Student: The target is a YozE SAM-like domain-containing protein from Microbacteriaceae.

Target sequence: MTYTFSGWLAKQSDRDDVVGELARSVQNDGLFPKHGDKAIFDGYFSADNTVAETRQAFERAWDEFEGLPG

Starting binder: MSLAEEAARKLIRGELRSPEELARFYREAGLSGEEFWDRIFEYLERQPPEAARAFIRRAEEILREAESEDEELREIFLHGIYAYRFRLRRLAQ

The predicted pose of the binder on its target:
Amino acid sequence: MTYTFSGWLAKQSDRDDVVGELARSVQNDGLFPKHGDKAIFDGYFSADNTVAETRQAFERAWDEFEGLPG
Amino acid sequence: MSLAEEAARKLIRGELRSPEELARFYREAGLSGEEFWDRIFEYLERQPPEAARAFIRRAEEILREAESEDEELREIFLHGIYAYRFRLRRLAQ
């Protein structure tokens, strides 16, 4: 759904930036949340071996998601 | 020891091996998902850091193997694990 972060991110997979890379990195992961608030997705991206670039891409993606018109 | 704490202990020790067994602990506890995970969170805060890491790793391993598991129960456990990792990250700031 376009109103969930997961649904929005799935539509970003063709982008040439870090948000597109993020979208492609999770598209085949059955453990990626289908819905939830920011804390749930933040928890997903807080695995011990998640690199700082991935967490930064998540923060940028979330800011874009929240900035969507209504 | 509560059923939530016992489930966490068994996960840390590698003694809990299936999502069905984890779901049984949850259902027998008679708690909401939030209450069940609050008990687990409190228990893990009293454990060494390596135990918390073991808990997360083993729970994720079980859930990855449970492709035919009840979707609702899978959601509850995945969301609980992710909420816990979020808490740990915030406390480390």

Tutor: All structures and binding effects here are model predictions, with nothing measured in the lab.

Student: What happens in the first round, with binder mutations R53→I, L78→I, H79→N and F86→Y?

Tutor: The variant is predicted to bind far more tightly and becomes the running best. I78 keeps the contact with target L31 and adds P33, which plausibly suits a branched hydrocarbon side chain. N79 stays against target I40 but leaves H35, Y86 covers target A39 and D42 as phenylalanine did, and I53 makes no lasting contact. Elsewhere, binder E75 gains hydrogen bonds to the target backbone at K34 and H35, while binder Y82 loses its bond to target L31. No single mutation can take the credit.

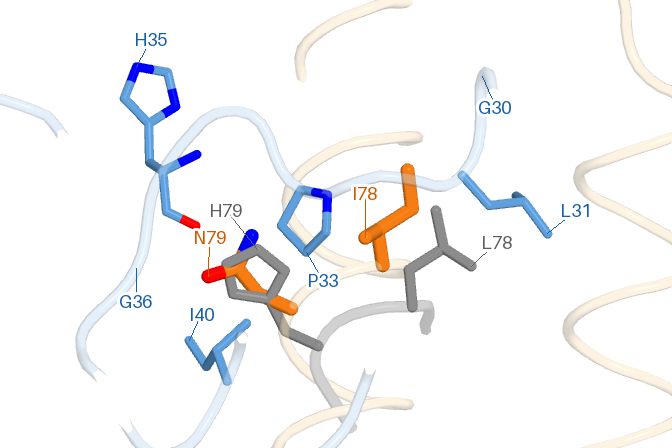
H79→N and L78→I near target L31, P33, H35 and I40, with old side chains gray, new ones orange and target residues blue. In every panel, a dashed line is a polar contact in that particular model; the discussion ignores those that don't recur across predictions.

Student: On that design, what about E71→F, N79→Q, Y82→R and R89→K?

Tutor: These are predicted to be very damaging, so the running best stays. The model cannot place this binder with confidence. E71 had a salt bridge with target K34, which phenylalanine cannot form, and Y82 lay against target P33, I40, G43 and Y44, a largely nonpolar patch that seems ill suited to arginine. The other swaps are chemically milder.

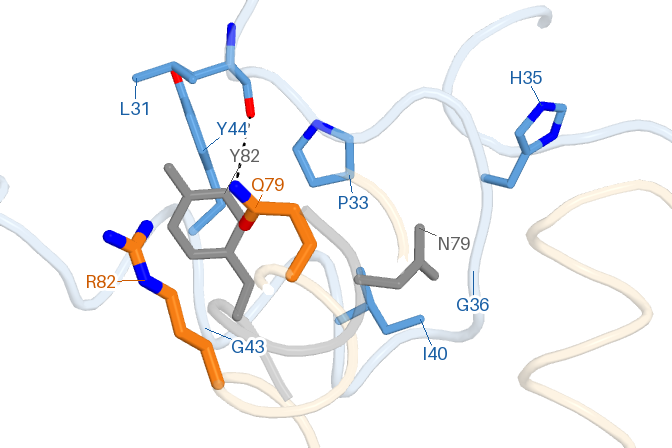
Y82→R and N79→Q with target P33, I40, G43 and Y44.

Student: And P19→F with E75→Q?

Tutor: This pair is predicted to be advantageous and is carried forward. Position 19 has no stable contact with the target before or after. Q75 drops the charge, still rests against target K34 and bonds to its backbone, but loses the bond to H35. The contacts don't explain the gain.

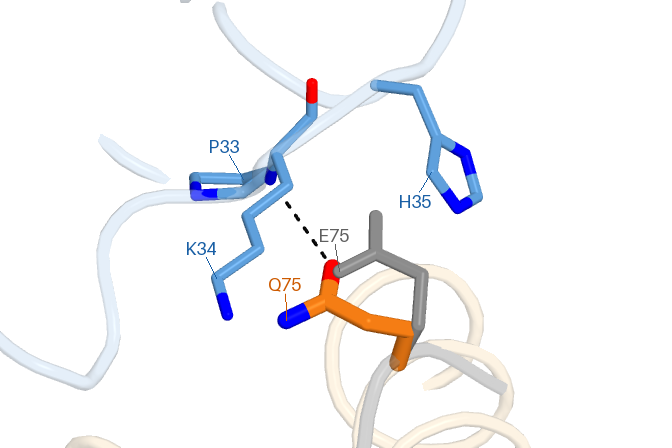
E75→Q beside target P33, K34 and H35.

Student: How do W37→R and Y82→G fare?

Tutor: Predicted binding is far weaker, and both are discarded. No reliable pose emerges. Glycine removes the ring that covered target I40, G43 and Y44, and tends to loosen helices. W37 is away from the interface, though losing it could disturb the binder's own fold.

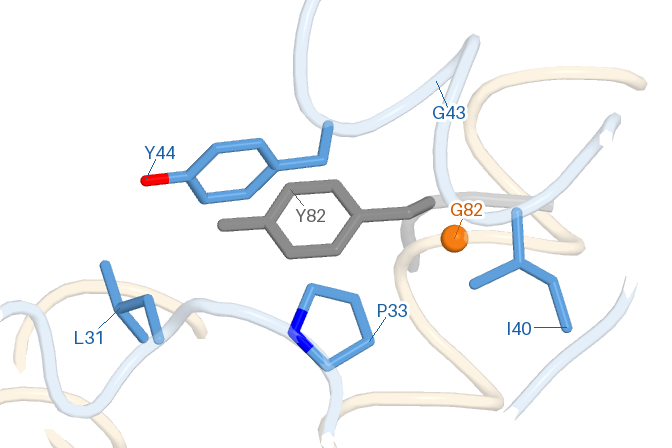
Y82→G laid onto the earlier pose, with target I40, G43 and Y44.

Student: What about E71→W and A83→L?

Tutor: The variant is predicted to bind worse, so it is set aside. W71 gives up the salt bridge with target K34 and finds no replacement, while the larger L83 only brushes target A39 and I40. Binder R89 also loses its salt bridge with target D42. Added bulk apparently fails to repay the lost charge pairing.

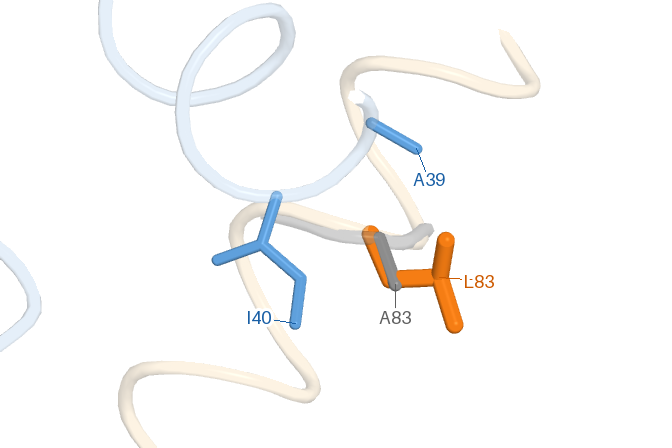
A83→L near target A39 and I40.

Student: Suppose Y82→G comes with L16→I?

Tutor: That is predicted to be severely damaging, with no dependable pose, and the running best stands. L16→I is a conservative swap in a binder loop outside the interface. Suspicion therefore falls mainly on the missing tyrosine ring.

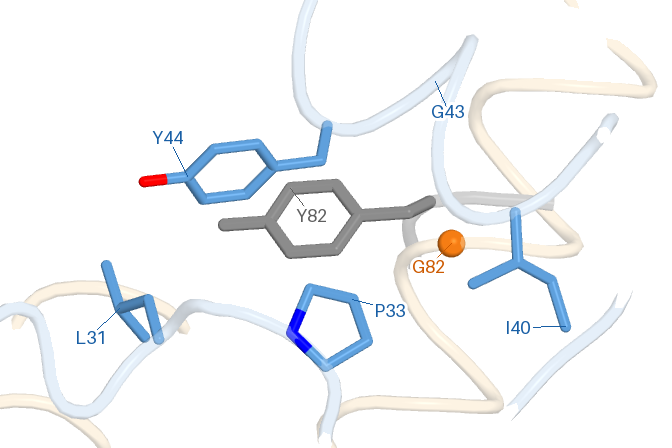
Y82→G superposed on the earlier pose, near target P33, I40 and Y44.

Student: Then E65→N and Y82→I?

Tutor: Much weaker binding is predicted, and neither is kept. The binder's placement is again uncertain. E65 is a loop residue with no regular hold on the target. Isoleucine is nonpolar but shorter than tyrosine and not flat, so hydrophobicity alone seems insufficient over target I40, G43 and Y44.

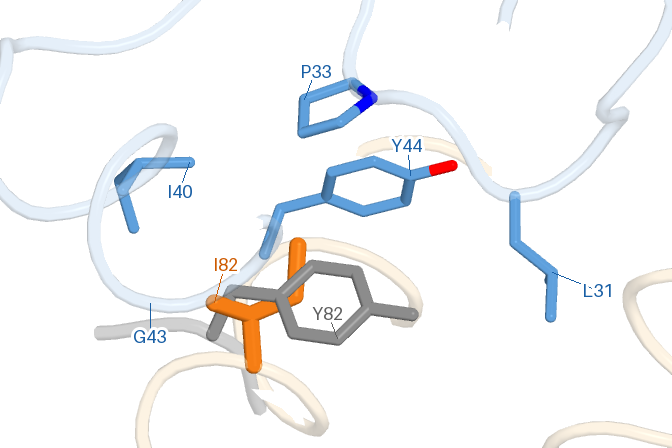
Y82→I with target I40, G43 and Y44.

Student: What comes of L63→A, E65→R, A66→Y and R89→K?

Tutor: This version is predicted to bind more weakly and is dropped. K89 keeps the salt bridge with target D42 and even avoids arginine's closeness to the like-charged target R55. Position 63 still just grazes target L31, and 65 and 66 stay off the target. These contacts don't account for the decline.

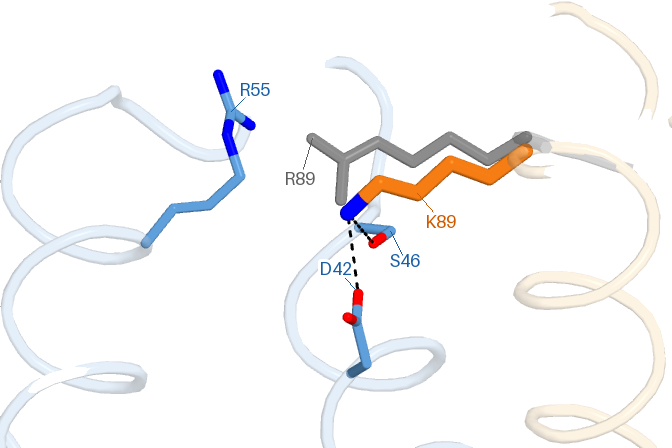
R89→K near target D42, S46 and R55.

Student: And R64→Q, I78→M, R85→M and R89→N?

Tutor: The set is predicted to be highly damaging, leaving the running best in place and the variant without a credible pose. R64 and I78 had both leaned on target L31. Methionine cannot reproduce R85's hydrogen bonds to the target backbone at G43 and Y44, and asparagine lacks the charge R89 offered target D42. Any of these could contribute.

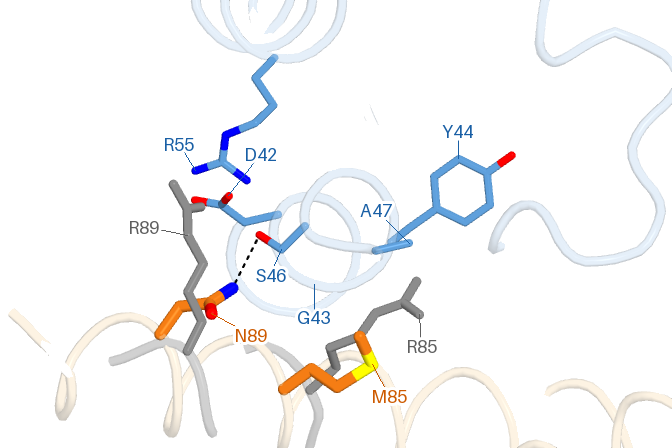
R85→M and R89→N with target D42, G43, Y44 and R55.

Student: How about N79→H with Y82→R?

Tutor: This one is predicted to bind far worse and is not retained. The model finds no convincing arrangement. In the running best, N79 hydrogen-bonds to target H35 and touches I40. Histidine reached both residues in the starting design, so replacing Y82's ring with a flexible, charged chain is the likelier cause.

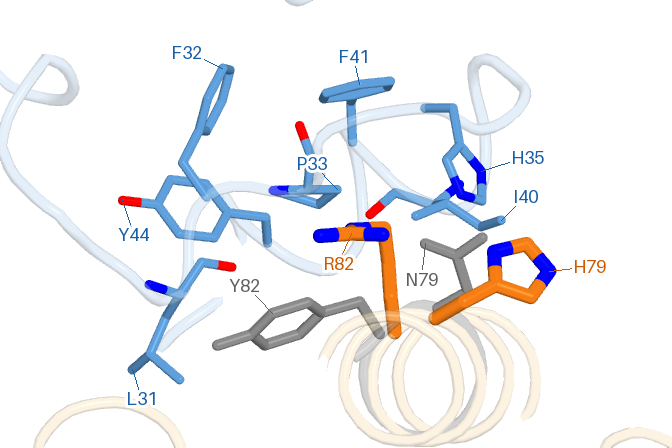
Y82→R and N79→H overlaid on the earlier pose, with target P33, H35, I40 and Y44.

Student: What do E65→F, R74→M, I78→H and R85→D do?

Tutor: They are predicted to weaken binding greatly, so nothing carries over. The pose is unresolved. R74 had bonded to the backbone of target G30, which methionine's side chain cannot do, and histidine puts a polar ring where I78 met target L31 and P33. Aspartate at 85 would probably repel the backbone oxygens that arginine can bond to.

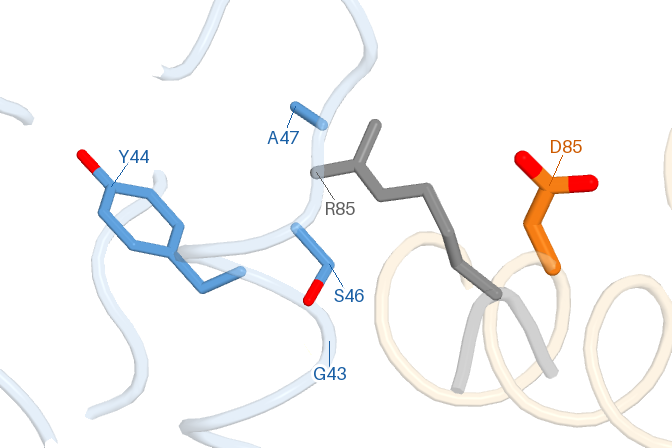
R85→D beside target G43, Y44, S46 and A47.

Student: What is the result of E65→R, A66→V, Q75→M and R89→S?

Tutor: The combination is predicted to be damaging and is left behind. M75 nestles against target P33 and K34 but loses the backbone hydrogen bond. S89 gives up the salt bridge with target D42 and merely skims S46. V66 hardly reaches target G30, and R65 stays clear. The new nonpolar contact seems a poor trade for those polar ones.

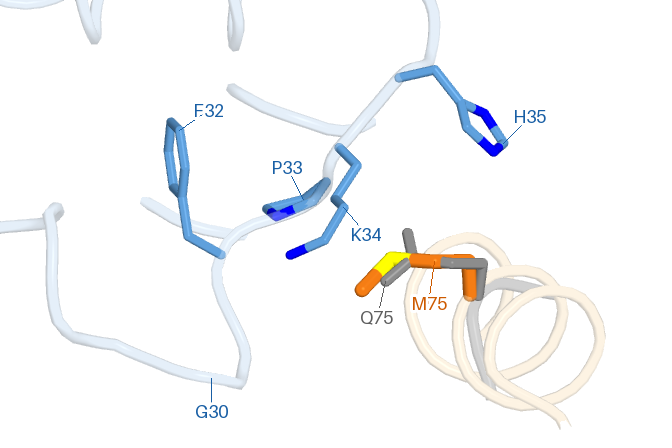
Q75→M near target P33, K34 and H35.

Student: And E71→Q, N79→L, R85→I and Y86→R?

Tutor: The binder is predicted to bind much more weakly, and the running best holds. It shifts to a different pose: I85 now meets target L31, R86 leaves target A39 and D42 to bond with the backbone of A47, and L79 lightly touches target G43 and S46. Q71 loses hold of target K34. Removing several polar anchors may be what lets the helix move.

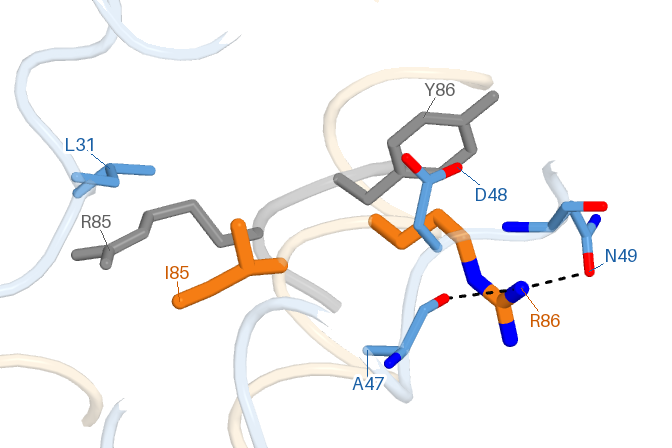
Y86→R and R85→I, with the old binder laid onto the new pose, near target L31 and A47.

Student: What about R64→Y, R74→Y, Q75→G and A83→V?

Tutor: Far worse binding is predicted, with no trustworthy placement, so these go no further. The mutations alter R64's contact with target L31 and remove the side chains that bonded to the target backbone, R74 at G30 and Q75 at K34. Glycine and valine may also destabilize the binder's fifth helix.

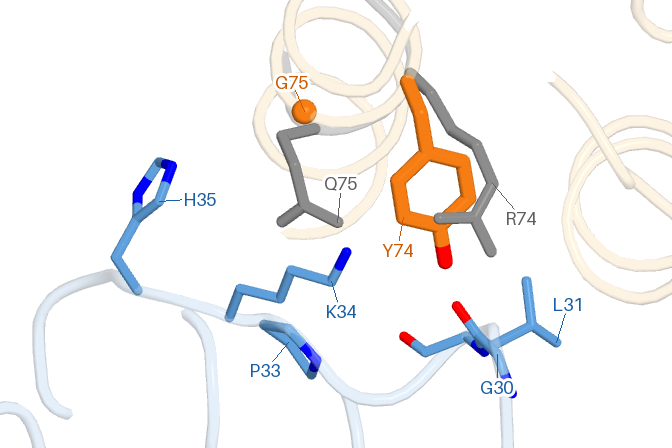
R74→Y and Q75→G set onto the earlier pose, with target G30, L31 and K34.

Student: How does Q75→E do with Y86→D?

Tutor: The pair is predicted to bind worse and is not adopted. E75 keeps the backbone bond to target K34 and also touches H35. D86 still meets target A39 but puts a negative charge beside target D42, where the ring used to rest. Repulsion is plausible, though Q75→E also undoes part of an earlier advantageous pair.

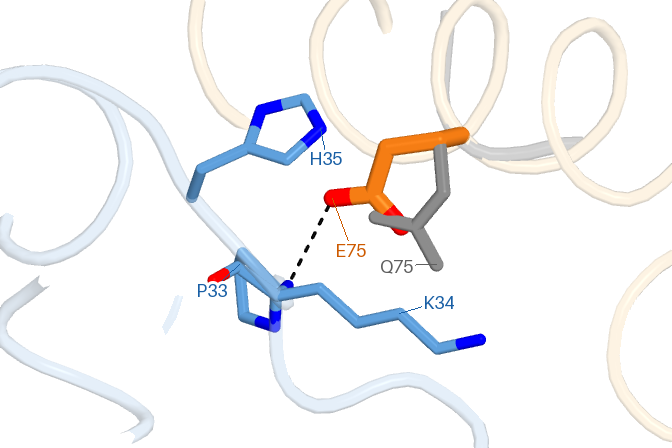
Q75→E with target P33, K34 and H35.

Student: And Y82→R with A83→P?

Tutor: These are predicted to be very damaging, and the running best is unchanged. No pose can be assigned with confidence. Arginine again displaces the ring from target I40, G43 and Y44, while proline, replacing an alanine at the edge of target I40, probably kinks the binding helix.

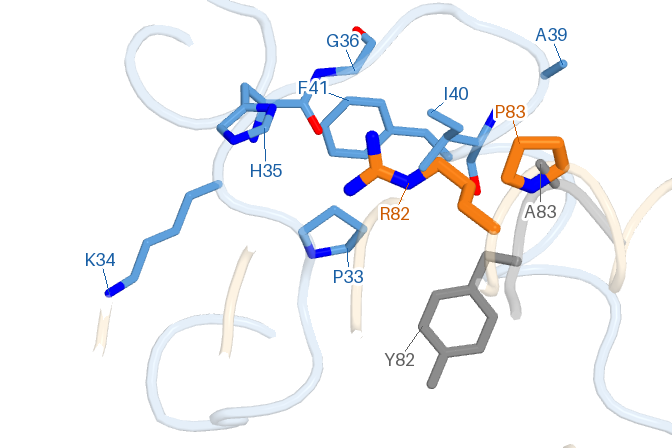
Y82→R and A83→P placed onto the earlier pose, near target P33, A39 and I40.

Student: Which design is best overall?

Tutor: The one from round three, carrying P19→F, R53→I, E75→Q, L78→I, H79→N and F86→Y. It is predicted to bind far better than the start, with a confidently modelled interface.

Final binder: MSLAEEAARKLIRGELRSFEELARFYREAGLSGEEFWDRIFEYLERQPPEAAIAFIRRAEEILREAESEDEELRQIFINGIYAYRYRLRRLAQ

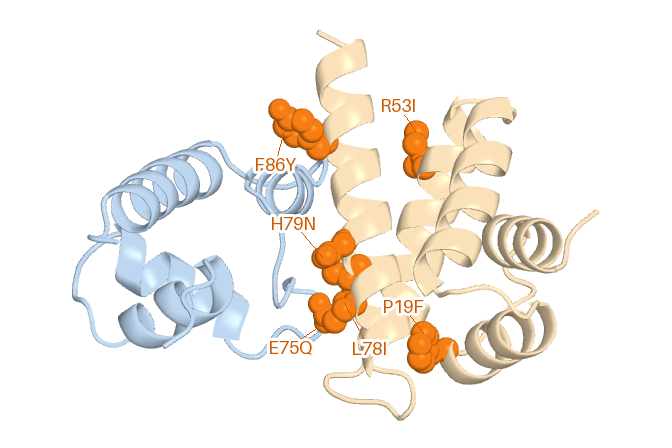
The final complex, with the target pale blue, the binder pale orange and side chains that differ from the start as orange spheres.

Student: So what does this target want from a binder?

Tutor: The predictions favor one intact helix, the binder's fifth, with a nonpolar center and polar anchors, though mutations always came in groups, so individual roles are inferred.

At the center they favor tyrosine at 82 over target I40, G43 and Y44, since every variant with arginine, glycine or isoleucine there loses its pose. Beside it, they favor a nonpolar side chain like I78 against target L31 and P33, and an aromatic ring at 86 over target A39 and D42. Binder E60 and R64 also flank target L31.

Around this, they favor an acid at 71 for target K34 and a positive charge at 89 for target D42. Hydrogen bonds complete the fit: binder R74, Q75 and R85 reach the target backbone at G30, K34 and G43/Y44 respectively, and binder N79 meets target H35.

They argue against losing the ring at 82, placing an acid at 85 or 86, trading polar anchors for nonpolar bulk, and putting glycine or proline into the binding helix.